# Nanobody substitutions against a YubB ferredoxin-like protein

The target was the YubB ferredoxin-like domain-containing protein from Alphaproteobacteria.

Target sequence: MADRVSASIVLGGTMSAADYAELTELIALEGLSIEWDGEPFEPEHRNVGEPLSLCAHEVAFGRFEALEAWCREKRIVYSRWSGSYAGQWGGERVVFSGDGEPAWFAADEDDCVMIGRETAEKLGSMEAIRAHFDAADAKVPPLVVEGSLPERPAA

Starting nanobody, numbered sequentially along its chain: QVQLQESGGGLVQPGGSLRLSCAASGFTFKDYAMYWVRQAPEKGLEWVSTIGKSGTFSYYKDSVKGRFTVSRDNAKNTLYLQMNSLKPEDAAQYYCARGLLLRLDGAYRGQGTQVTVSS

All structures and binding effects described here were computed, not measured.

## CDR3 and the target's loops

The first trial made the substitution L102S in CDR3, and predicted binding was much stronger. Leucine had hydrogen-bonded through its backbone to target R4. Serine instead lay against target E30 and V59, bonding its hydroxyl to the E30 backbone and its own backbone to that of target A60. Elsewhere, binder K61 gained a salt bridge to target E65, and binder L101 met target L29. A small polar side chain probably let the loop settle closer. This variant became the current lead.

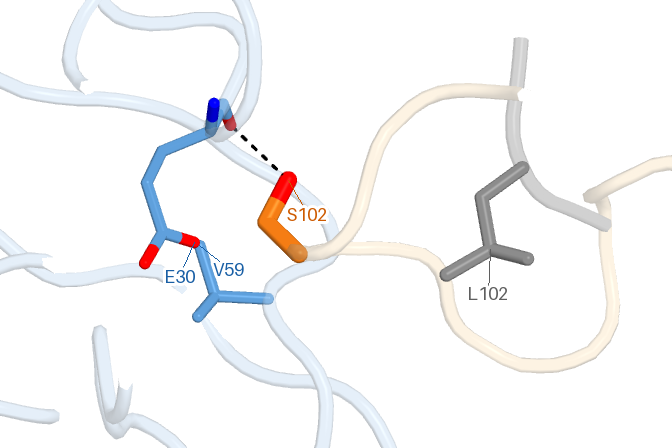
L102S near target E30 and V59, with the old binder laid onto the new pose, the old side chain gray, the new one orange and target residues blue. In every panel, a dashed line is a polar contact in that particular model; some don't hold up in repeat predictions, and the text doesn't count them.

G106D, further along CDR3, was computed to be favorable. Glycine had only grazed target R4, whereas aspartate formed a salt bridge with it. Neighboring binder D105 also gained contact with target M1 and a hydrogen bond to the backbone of target A2. The added negative charge plausibly anchored the loop at the target's N-terminus, and G106D was carried forward.

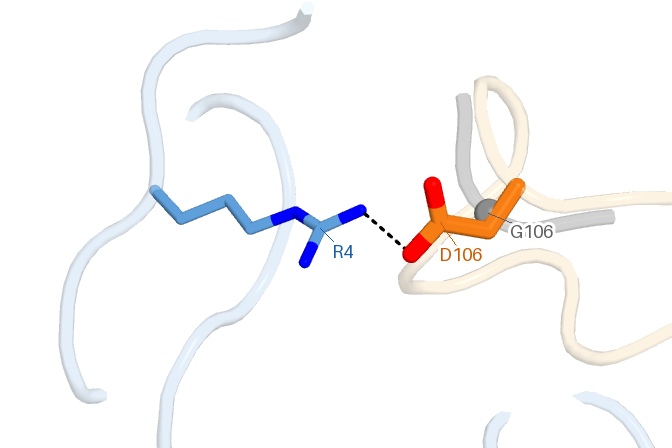
G106D beside target R4.

With D105E, predicted binding was weaker than for the current lead. Aspartate had touched target M1 and A2 while forming a salt bridge with target R4. Glutamate bonded to the backbones of both M1 and A2 but lost the bridge. Since the charge was unchanged, side-chain length seemed to matter.

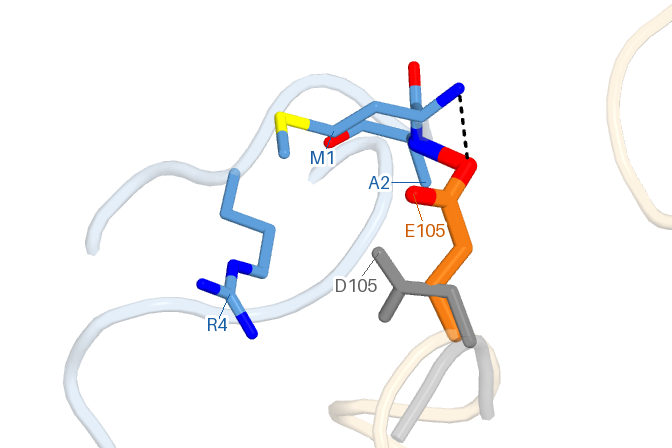
D105E with target M1, A2 and R4.

The calculation strongly disfavored L100A, near the start of CDR3. Leucine had rested on target G31, while alanine touched target E30 and made a backbone hydrogen bond with target L29. Binder L101 lost its own bond and packing with L29, and binder K61 lost its salt bridge. The larger leucine may have helped hold its neighbor in place.

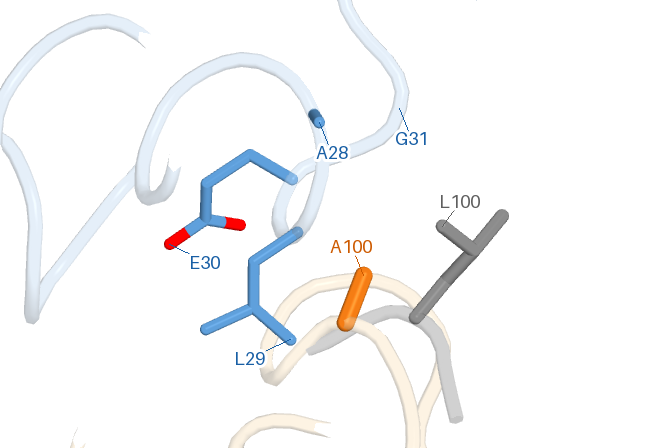
L100A alongside target A28, L29, E30 and G31.

## CDR2, CDR3 and the target's charged residues

G52Y, in CDR2, was expected to give a much weaker binder. Glycine had made only glancing contact with target E25. Tyrosine lay against target E22 and E25 and bonded to the E22 backbone, but binder Y35 and T50 lost target L29, and binder K53 lost its backbone hydrogen bond to E25. The ring probably wedged the surfaces apart.

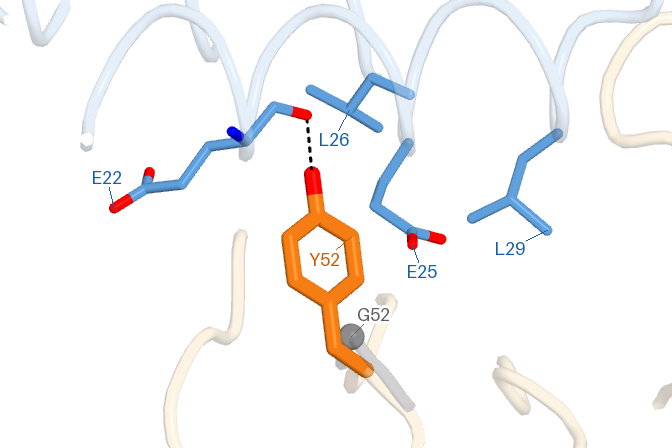
G52Y facing target E22, E25, L26 and L29.

The next trial combined F57H in CDR2 with L100E in CDR3, and predicted binding was much weaker. In the current lead, F57 covered target E22, E25 and L26, and L100 met target G31. The variant could not be placed reliably, so its contacts were unknown. Both substitutions made hydrophobic positions more polar, but their effects could not be separated.

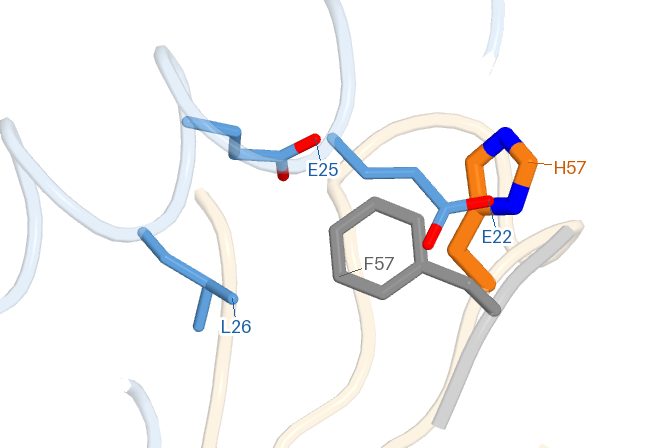
F57H with target E22, E25 and L26.

Together, S102G and D105L were computed to be unfavorable. Glycine kept the backbone bond with target A60 but gave up serine's contacts with target E30 and V59. Leucine touched only target A2, lacking aspartate's hydrogen bond there and its salt bridge to target R4. Either loss of polar contacts could have contributed.

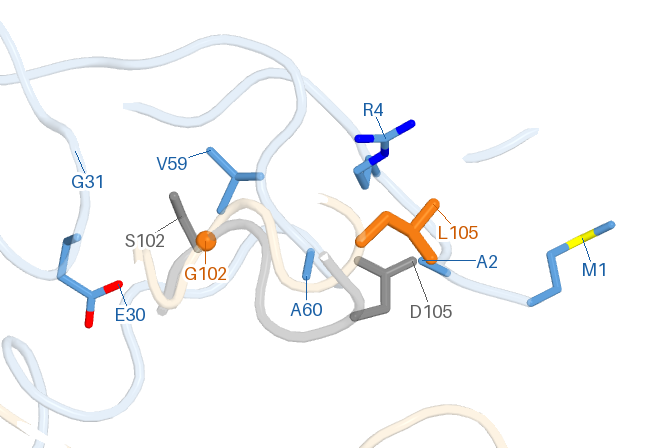
S102G and D105L among target M1, A2, R4, E30, V59 and A60.

R103D reversed a charge in CDR3 and was strongly disfavored by the calculation. Arginine had sat against target R4 despite their like charges, and aspartate formed a salt bridge there. However, binder T50, L101 and S102 lost packing with target L29, A66 and E30, respectively. Those losses may have outweighed the bridge, as the local charge pairing did not explain the result.

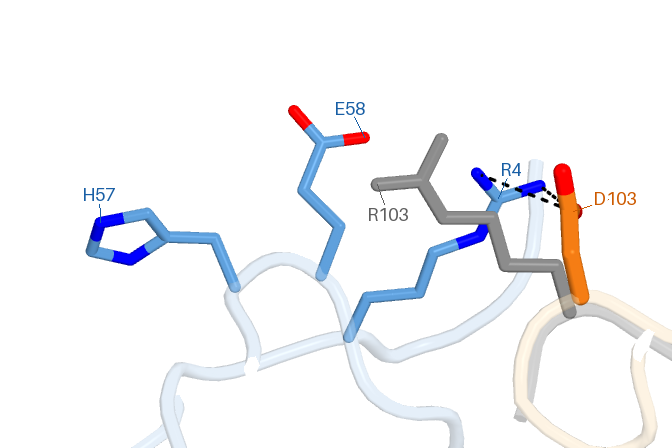
R103D near target R4, H57 and E58.

Back in CDR2, F57M weakened predicted binding. Methionine touched target E22, E25 and L26 just as phenylalanine had, and binder Y59 even gained contacts with target L26 and W70. The contacts offered no clear explanation, though a rigid ring might cover this helix better than a flexible chain.

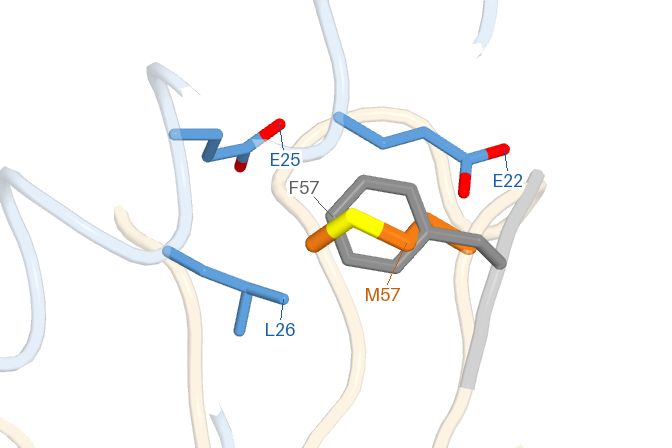
F57M against target E22, E25 and L26.

F57Y was computed to be unfavorable. Tyrosine lay against target A21 and E22, leaving phenylalanine's contacts with target E25 and L26. Despite gains by binder Y59 and S102, binder Y35 and T50 lost target L29, and binder K53 lost its bond to E25. The added hydroxyl apparently shifted the ring along the helix.

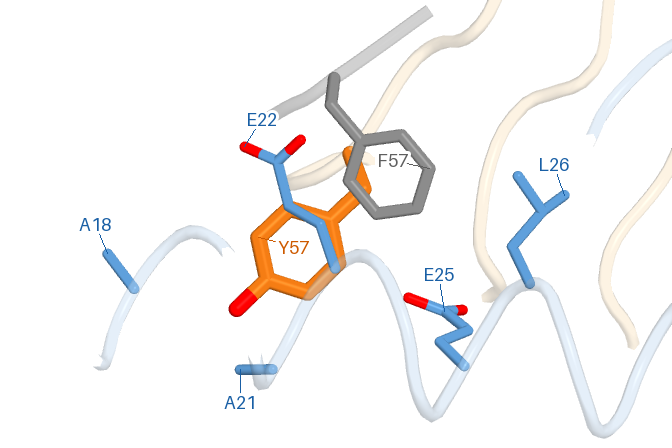
F57Y with target A21, E22, E25 and L26.

## Around target L29 and R4

L101F, in CDR3, was expected to make a much weaker binder. Leucine had nestled among target L29, E30 and A66, with a backbone hydrogen bond to L29. Phenylalanine only brushed L29, binder Y35 and T50 lost contact with that residue, and the binder K61 salt bridge disappeared. The site seemed to need leucine's shape as well as its hydrophobicity.

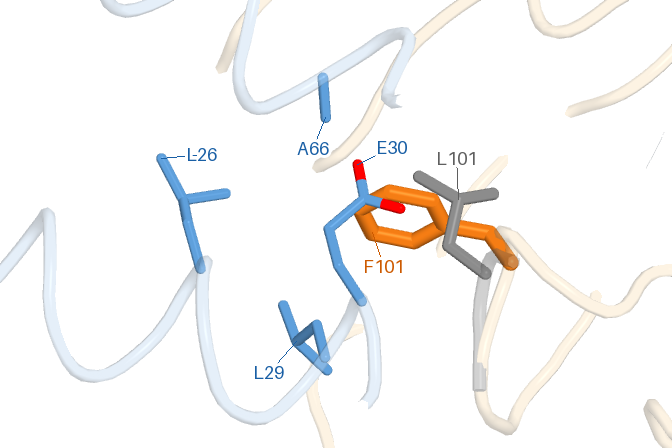
L101F among target L26, L29, E30 and A66.

Predicted binding was much weaker with D106F. Aspartate's salt bridge to target R4 vanished, and phenylalanine found no lasting partner. Binder D105 also lost target M1. As with glycine earlier, the comparison suggested that this position benefited from an acid facing R4.

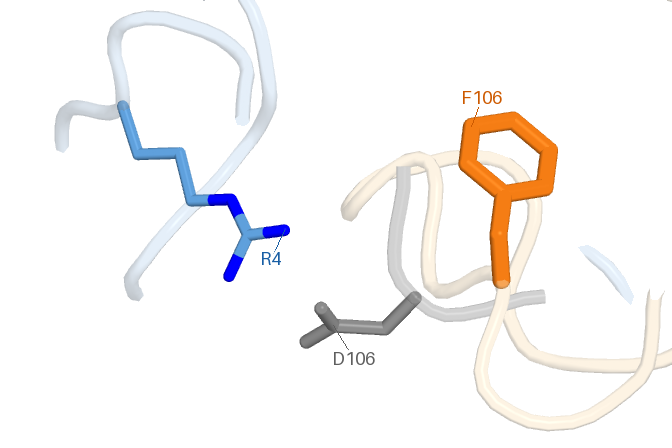
D106F beside target R4.

In CDR1, A33F was computed to be highly unfavorable. Alanine had touched target L29, and phenylalanine reached target E25 as well. Binder K53, however, lost its hold on E25, and binder F57 lost target L26. The ring probably gained its contact by crowding its neighbors.

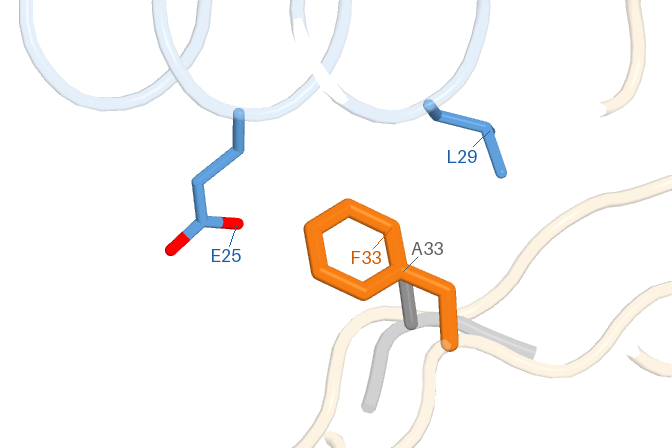
A33F facing target E25 and L29.

The calculation strongly disfavored L100D. Leucine had rested on target G31, but the aspartate variant gave no trustworthy arrangement to compare. Repulsion from target E30 was possible, although the uncharged alanine had also fared poorly, making lost hydrophobic bulk the simpler inference.

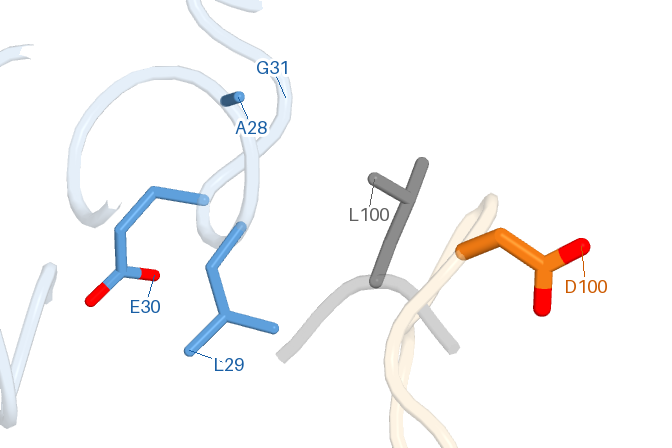
L100D near target A28, L29, E30 and G31, with the variant laid onto the earlier design's pose.

## The CDR2 edge and central CDR3

Pairing Y59V in CDR2 with R103Q in CDR3 made predicted binding much stronger. Tyrosine had bonded to target E22 and leaned on target W70 and E73, whereas valine met the nonpolar target residues A66 and W70. Glutamine kept arginine's contact with target R4 without the like charge, and bonded to the backbone of target E58. Better hydrophobic fit and reduced repulsion were both plausible, but neither substitution was tested alone. Both joined the current lead.

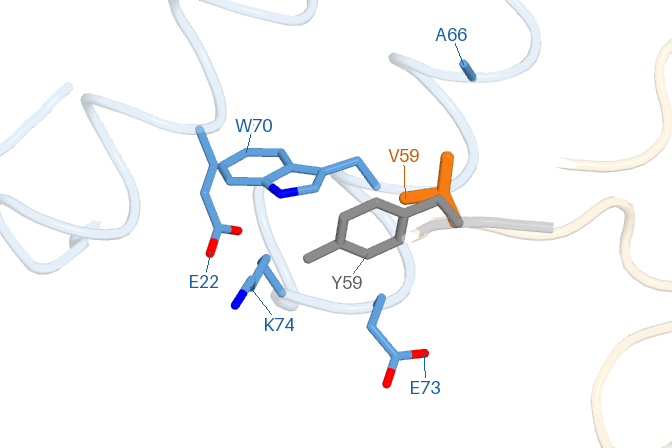
Y59V among target E22, A66, W70 and E73.

S102Y was expected to yield a much weaker binder. Tyrosine touched target E30, E58 and V59 but exchanged serine's hydrogen bonds for a backbone bond to target R4, like the one leucine had made. Binder Q103 lost its contacts with R4 and E58. A bulky residue here again appeared to keep the loop from seating.

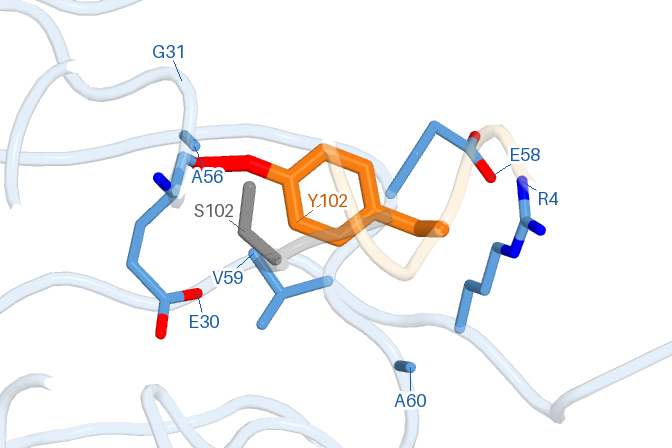
S102Y near target R4, E30, E58, V59 and A60, with the old binder laid onto the new pose.

L100A combined with Q103R was computed to be unfavorable. Leucine had only skimmed target A28 through G31 in the current lead, and alanine merely grazed target L29. Arginine lost glutamine's contact with target R4 and its bond to target E58, while binder S102 and D105 also lost contacts. Neither substitution could be assigned the blame alone.

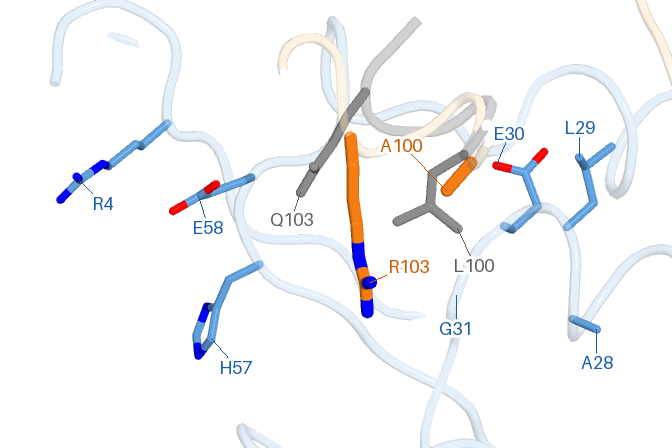
L100A and Q103R with target R4, L29, G31 and E58.

## The whole interface

The best design carried Y59V, L102S, R103Q and G106D, and its predicted binding was much stronger than that of the starting nanobody, with a confidently modelled interface.

Final sequence: QVQLQESGGGLVQPGGSLRLSCAASGFTFKDYAMYWVRQAPEKGLEWVSTIGKSGTFSVYKDSVKGRFTVSRDNAKNTLYLQMNSLKPEDAAQYYCARGLLSQLDDAYRGQGTQVTVSS

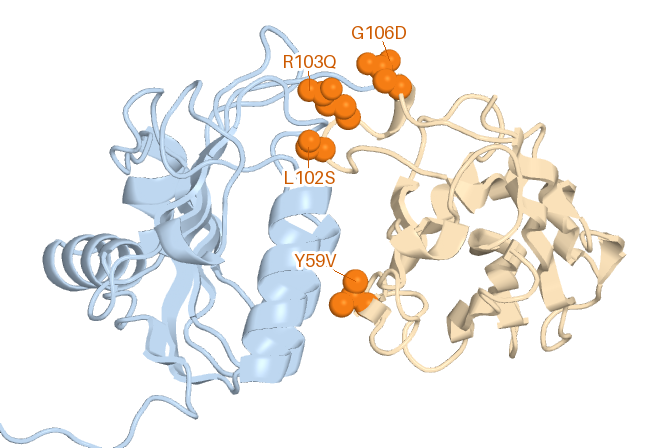
The final complex, with the target pale blue, the binder pale orange and side chains that differ from the start as orange spheres.

The predictions favored a close, largely hydrophobic fit to the target's helices. Binder A33, Y35, T50 and L101 surrounded target L29, binder F57 covered target E22, E25, L26 and W70, and binder W47 and V59 met the helix bearing target A66. Salt bridges ran from binder D62 and K65 to target R72 and E73, though these positions were never varied.

Along CDR3, the predictions favored leucines at 100 and 101, a small hydrogen-bonding serine at 102, and aspartates at 105 and 106 facing target R4. Neutral glutamine at binder position 103 was favored jointly with valine at 59.

The binder changes to avoid, by these calculations, were aromatic bulk at 33, 52, 101, 102 or 106, aspartate at 100 or 103, shortening L100, lengthening D105, and replacing F57 even with similar residues. A new contact was often predicted to be a poor trade when neighboring residues lost theirs.